# Tuning a minibinder against an NlpC/P60 domain

The target was an NlpC/P60 domain-containing protein from Pseudomonadota, and the sequence used may be just one domain of it. The site lay on a helix and the loops that follow it, bordered by strands. All structures and outcomes here came from computer predictions of the interface, not from experiments.

Target sequence: MNTRTPALLLAWLALTQLSGCALNPRDSGHAAGARAADHALAVVGSPYRYGGNSPSGFDCSGLVQYSYARAGVRLPHGTEHLWRYSRTVSARELRRGDLVFFDQQGKKSSHVGIYLGRDQFVHAPSSGKQVHVASLANPYWRRYFTAARRLDAD

Starting binder, 87 residues: QLTPEEEAPDALAELWERFIKALKAGELSFSSLPAEKRKFRRKLKKKGASKEFIKMQMKRFRAHRKAVVLIYGGEEAAEELEEDEED

Predicted starting complex, target first:
Amino acid sequence: MNTRTPALLLAWLALTQLSGCALNPRDSGHAAGARAADHALAVVGSPYRYGGNSPSGFDCSGLVQYSYARAGVRLPHGTEHLWRYSRTVSARELRRGDLVFFDQQGKKSSHVGIYLGRDQFVHAPSSGKQVHVASLANPYWRRYFTAARRLDAD
Amino acid sequence: QLTPEEEAPDALAELWERFIKALKAGELSFSSLPAEKRKFRRKLKKKGASKEFIKMQMKRFRAHRKAVVLIYGGEEAAEELEEDEED
């Protein structure tokens, strides 16, 4: 007659075993983004290269793809693809690793960087230049800023 | 087999990955950076990199260090580092 007691005990143990990974889902997703930000910072000075996704040369979306790959998250190349794979977040809720998008060419997703905190972001800007840290407090970047977006990749 | 010039971008990225990780763990500090720069220069020399390539890599190392110090140490720390370097 007490057929549910053994099943409830087993289900309860299974839940407690799985909760270790799920105890901090926000921290896990945040941790992957924070690691990606560190990997992007580690390649400051790498030259810009159209279609590039390695320390020998990056374009803007290639830097994001590389940085997240180093953090264990596989992403497509291309700013439009990164837009589709991410969700909008409030600029007030920016965290390290979030994507910052800019409209430099009449499209809201034409340029992308990785947020580092303290209004700083890292990006591969254009031919003849290199991966560097820039500020969202800079009037140029503030003017062209279109979105803060997050990859929930855990 | 890669040349020193071909290996340098990945080698530099690995250096900064390790340093940033150790810095965040409290295992190293910004005071370790002169030694890291010397180690990187010696590695390039041992691999046979040209003097001009080494000079370019040292300039890149300094720009990179400024960015890392700014992010983890703030604007004041980055300004102090620049002034000390110009001596």

The target's helix presented Asp38, His39, Leu41 and Ala42, its loops Val44 to Pro47 and Ser54 to Ser56, and its strands Leu116, Gln120 and Val133. The binder met this surface with helices 1 and 3. Each round mutated the current lead, initially the starting design, and was judged against it.

## Binder loops and the end of helix 3

Round 1 introduced A49L, which underperformed badly in silico and was dropped. The binder's Ala49 sat in a loop with no steady target contact, yet with leucine there the complex could not be modelled reliably. Contacts do not explain this, although the larger side chain may have disturbed the binder's own fold.

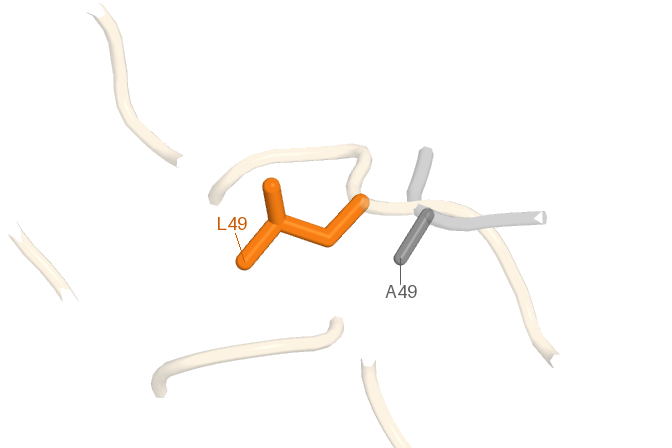
A49L, with no target residue near enough to draw; close-ups show the old side chain in gray, the new one in orange and target residues in blue. Dashes in these pictures mark polar contacts in a single prediction; the text counts only contacts that most of the models share.

In round 2, I71E+G73P scored far below the current lead and was discarded. Ile71, on helix 3, had packed against the target's Leu41, Leu116 and Gln120, while Gly73 lay in a loop without lasting contacts. The variant found no dependable placement. Burying a charge against leucines is costly, and proline restricts a backbone that glycine leaves flexible, so either mutation could have been responsible.

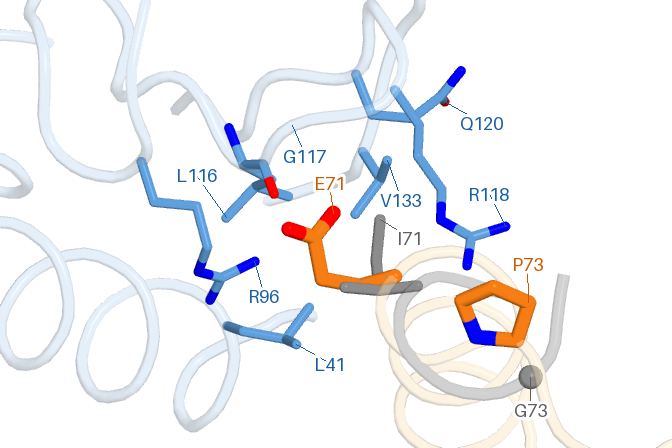
I71E+G73P laid onto the earlier pose, near the target's Leu41, Leu116 and Gln120.

## Along helix 1

I20L, in round 3, was predicted to be deleterious and was not kept. Ile20 had rested on the target's Asp38, Leu41 and Ala42, whereas leucine touched only Leu41. The two are isomers, but isoleucine branches closer to the backbone, a shape that apparently suited this stretch of target helix better.

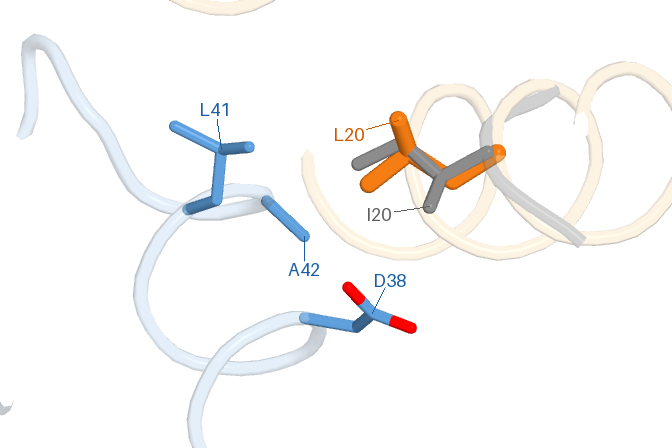
I20L beside the target's Asp38, Leu41 and Ala42.

Round 4 brought D10W, which outperformed the starting design by a wide margin in silico and became the current lead. Asp10 had only grazed the target's Pro55, but tryptophan packed against both Ser54 and Pro55. Aromatic faces stack well on proline rings, which probably favored the swap. Elsewhere, the backbone of binder Leu70 and Ile71 gained hydrogen bonds to the target's Arg118.

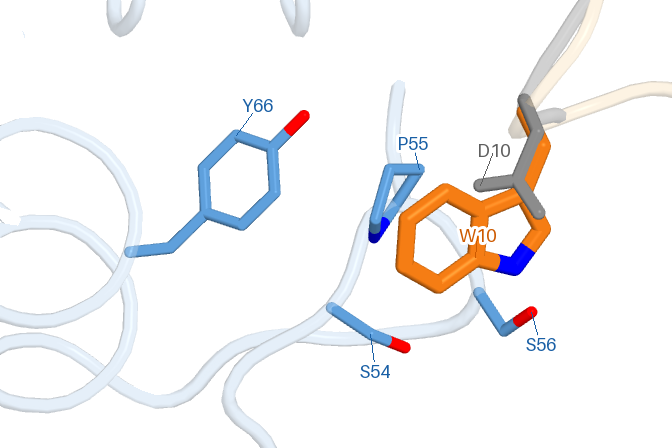
D10W with the target's Ser54, Pro55, Ser56 and Tyr66.

W16I followed in round 5 and was predicted to be strongly damaging, so Trp16 stayed. Both side chains packed on the target's Ala42. Binder Arg60 picked up contact with the target's Ser46, while the hydrogen bond from binder Leu70 to Arg118 disappeared. Tryptophan's bulk may have covered the small alanine more fully or braced the binder's helices.

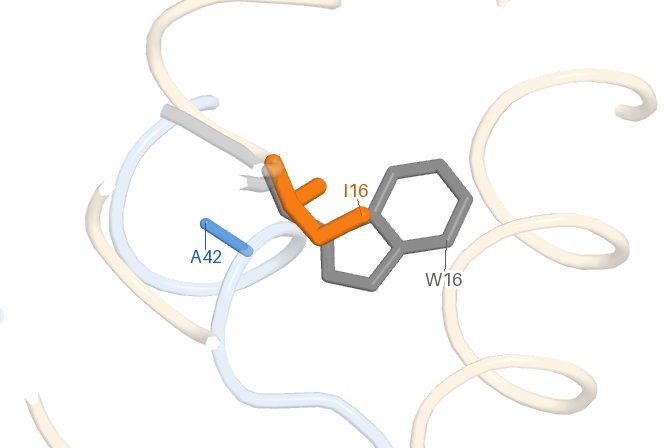
W16I opposite the target's Ala42.

The round 6 mutation, K24H, fell far below the current lead in silico and was set aside. Lys24 had formed a salt bridge with the target's Asp38. The shorter, mostly uncharged histidine made a hydrogen bond instead, and binder Leu70 again lost its bond to Arg118. These changes alone did not establish why the drop was so large.

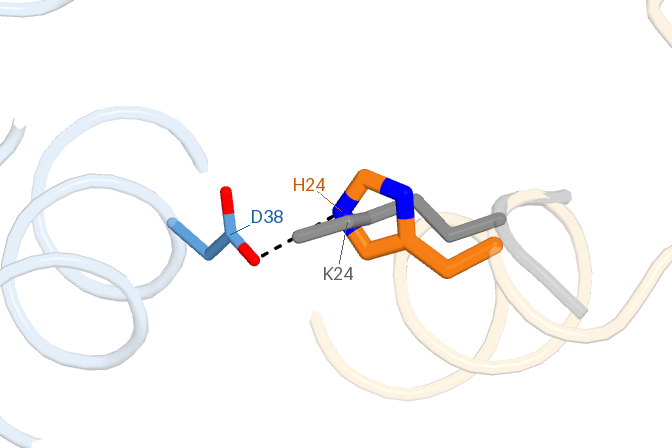
K24H next to the target's Asp38.

## Around the target's Leu41 and Ala42

Round 7 tested I71M, which was expected to hurt considerably and was rejected. Methionine still packed on the target's Leu41 and Leu116, but the Gln120 contact and the backbone hydrogen bond to Arg118 were gone. Binder Val68 also came away from Leu41, although Arg60 gained contacts with the target's Gly45 and Ser46. The patch seemed to prefer a compact, branched hydrophobe to a flexible one.

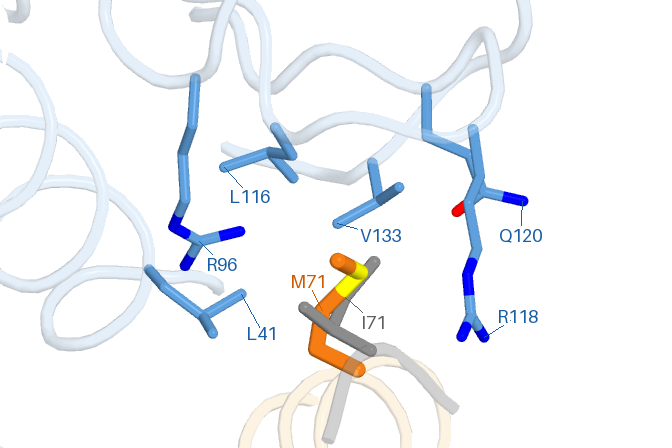
I71M among the target's Leu41, Leu116, Arg118 and Gln120.

With I20M in round 8, the design scored far below the current lead, and isoleucine was retained. Methionine reached the same target residues, Asp38, Leu41 and Ala42, but binder Tyr72 stopped packing on Leu41. Together with I20L, this suggested that position 20 depended on isoleucine's shape as well as its hydrophobicity.

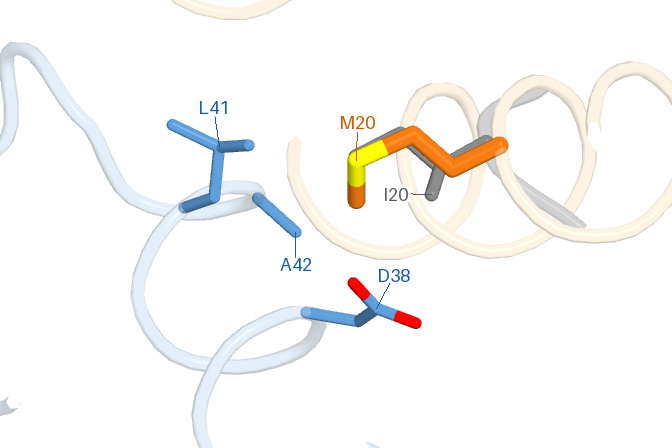
I20M against the target's Asp38, Leu41 and Ala42.

W16Q+L70Q underperformed in silico in round 9, and neither mutation was carried forward. Gln16 kept the contact with the target's Ala42. On helix 3, Gln70 lacked Leu70's backbone bond to Arg118 and merely brushed the target's Gln120 and Val133. Binder Arg60 gained contacts with Gly45 and the Pro55 backbone. Both mutations made a hydrophobic position polar, but their effects could not be separated.

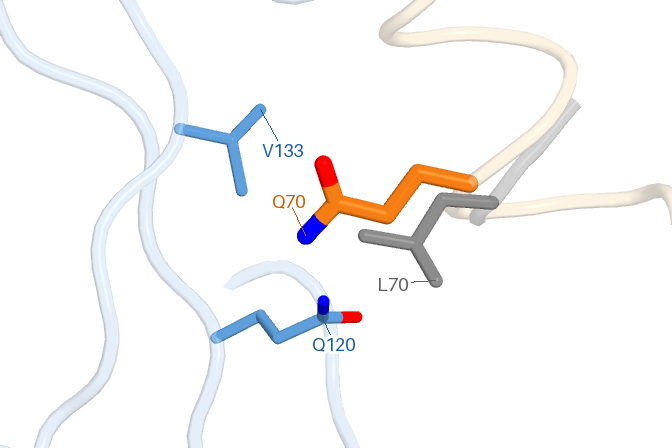
L70Q near the target's Gln120 and Val133.

## The target's Pro55 loop and its surroundings

In round 10, W10M was predicted to be highly deleterious, leaving the current lead unchanged. Methionine held on to the target's Pro55 but lost Ser54, while binder Arg60 gained packing on Gly45 and Pro47. A narrow chain was presumably a poor substitute for a broad ring on this loop.

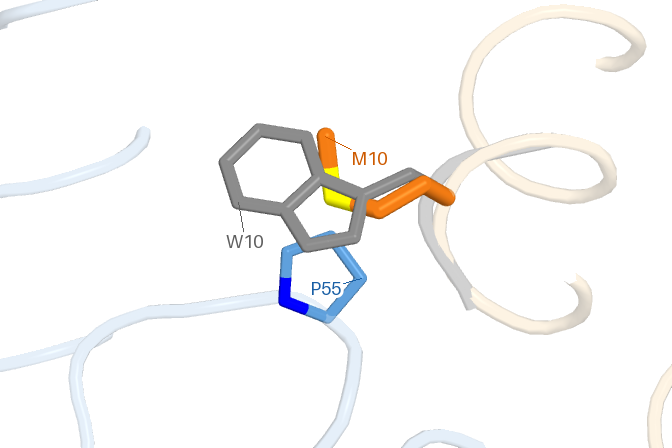
W10M at the target's Pro55, with the old binder laid onto the new pose.

Round 11 paired W10L+A67L, which scored below the current lead and was not adopted. Leu10, like methionine, reached Pro55 but not Ser54. On helix 3, Leu67 packed on the target's Leu41, Val44 and Val133, which alanine had only skimmed in the current lead. However, binder Ile20 lost Leu41, His64 lost Val43, and Leu70 lost its bond to Arg118. The missing ring, the added bulk or both may have been to blame.

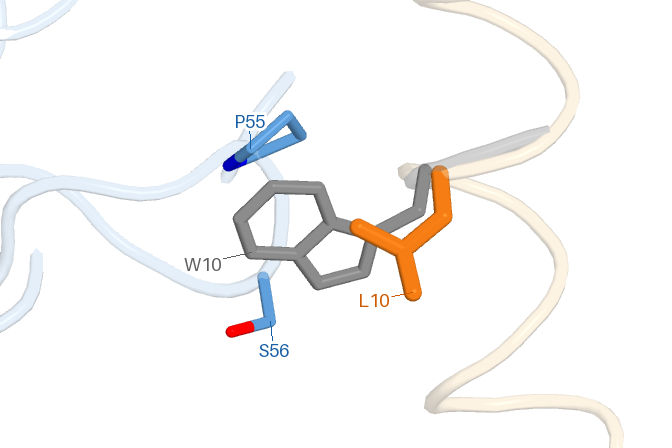
W10L by the target's Pro55 and Ser56, with the old binder laid onto the new pose.

A13G+R60Y, in round 12, was predicted to be severely damaging and was abandoned. Ala13 had packed on the target's Pro55, and Arg60, on helix 3, had lightly touched Gly45 and Pro47. No trustworthy complex emerged for the variant. Glycine removes a packing methyl and loosens helices, while tyrosine replaces a flexible cation with a rigid ring, so the cause remained ambiguous.

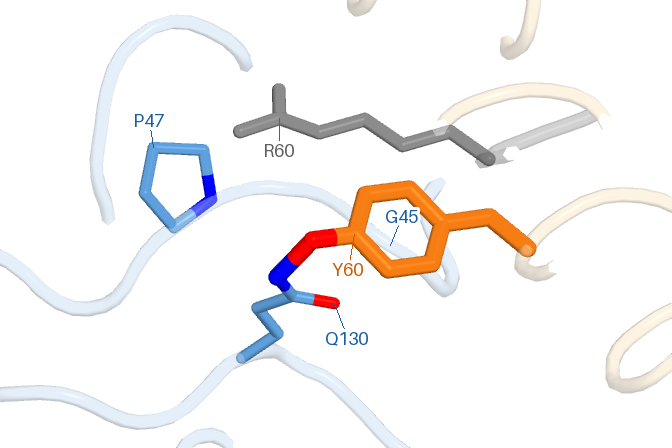
R60Y near the target's Gly45, Pro47 and Gln130.

Round 13 combined W10F+S32A, which was predicted to be advantageous and became the current lead. Phenylalanine kept the packing on the target's Ser54 and Pro55 and, in this model, extended it to Ser56. Position 32, on helix 2, made no steady target contact as either serine or alanine. The smaller ring may have fitted the loop better, or alanine may have stabilized its helix; neither mutation was tested alone.

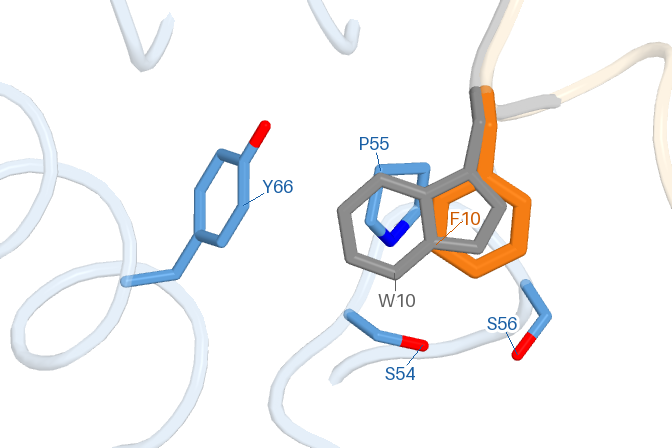
W10F with the target's Ser54, Pro55, Ser56 and Tyr66.

## Polar groups along the target helix

H64N, in round 14, scored above the current lead and replaced it. His64, on helix 3, had hydrogen-bonded to the backbone of the target's Leu41, Ala42 and Val44 and packed on Ala42, Val43 and Val44. Asparagine kept only the Ala42 hydrogen bond and the Val44 packing. Meanwhile, binder Arg60 gained contacts with Ser46 and the Pro55 backbone, and Leu70 packed on Val133. A smaller hydrogen-bond donor may have let helix 3 settle more closely.

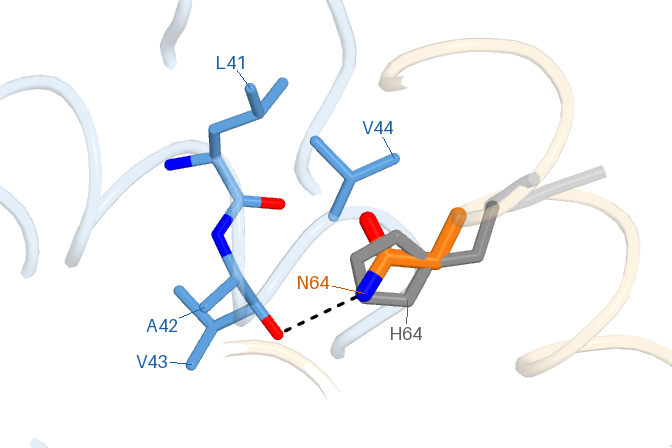
H64N alongside the target's Leu41, Ala42, Val43 and Val44.

Round 15 made N64D, which underperformed drastically in silico and was dropped. Asn64's contacts with the target's Ala42 and Val44 gave way to a complex too uncertain to interpret. Aspartate is nearly the same size but, unlike asparagine or histidine, cannot normally donate a side-chain hydrogen bond. Its negative charge probably sat badly among the backbone carbonyls at the end of the target helix.

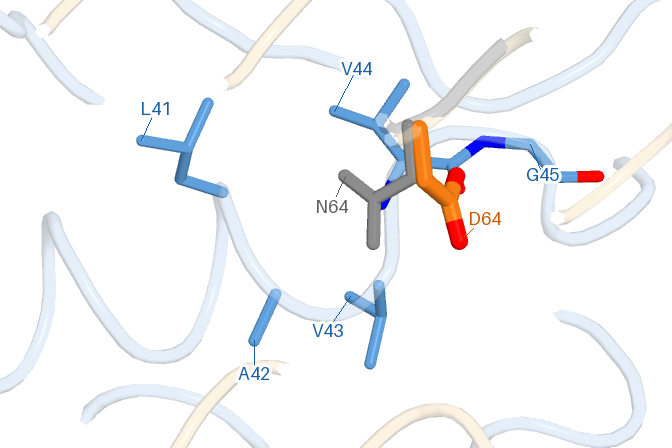
N64D laid onto the earlier pose, beside the target's Leu41 to Gly45.

In round 16, K24E+A32D was predicted to be neutral, and the current lead stood. Glu24 replaced the salt bridge with a like charge close to the target's Asp38, while Asp32 made no steady contact. Binder Tyr72 lost its hydrogen bond to Asp38, Arg60 lost Gly45, and Leu70 lost Val133. The contacts do not explain this tolerance. Unless A32D compensated, the salt bridge was dispensable, and its loss would not account for the K24H result.

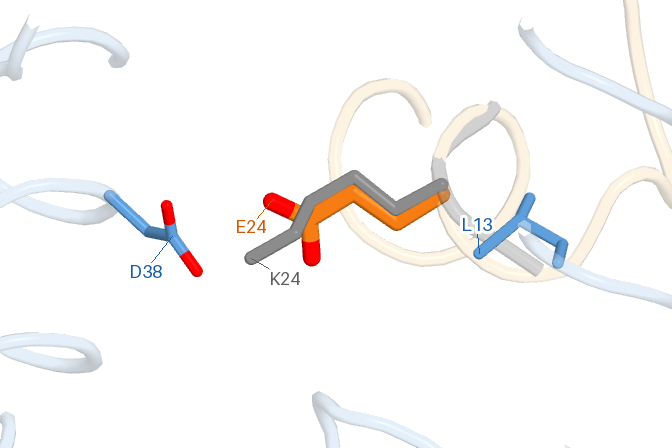
K24E with the target's Asp38 and Leu13, with the old binder laid onto the new pose.

## What the target wants

The best design came from round 14 and carried D10F+S32A+H64N relative to the start. It far outperformed the starting design in silico, with a confidently modelled interface.

Final binder: QLTPEEEAPFALAELWERFIKALKAGELSFSALPAEKRKFRRKLKKKGASKEFIKMQMKRFRANRKAVVLIYGGEEAAEELEEDEED

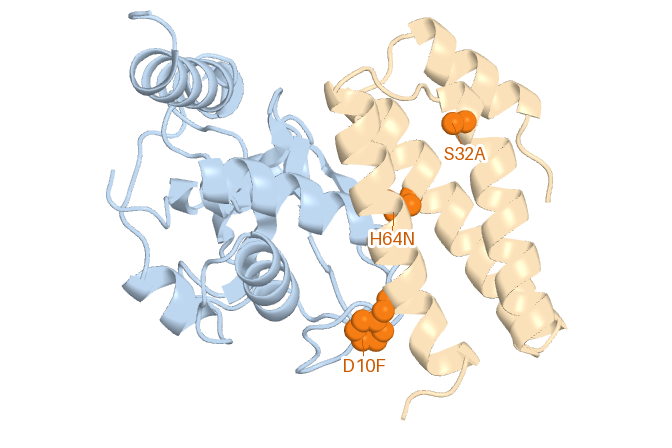
The final complex, with the target in pale blue, the binder in pale orange and side chains that differ from the start as orange spheres.

The predictions favored an aromatic ring at binder position 10, lying on the target's Ser54 and Pro55, with Pro9 and Ala13 packing nearby. Over the target's Leu41 and Ala42 they favored bulky Trp16 and branched Ile20, with Ile71 spanning Leu41, Leu116 and Gln120. At position 64 they preferred a small, neutral donor, asparagine, facing the target backbone.

The final model also paired binder Glu17 with the target's His39 and Arg70, Tyr72 with Asp38 and Arg96, and Arg60 with Ser46 and the Pro55 backbone, though none of these was tested in isolation. Evidence on the Lys24 salt bridge was mixed.

The predictions argued against methionine at binder positions 10, 20 and 71, leucine at 20, isoleucine at 16, histidine at 24, aspartate at 64, and leucine at 49 despite its distance from the target. Overall, they favored closely fitted hydrophobic shapes and a neutral partner for the target's exposed backbone.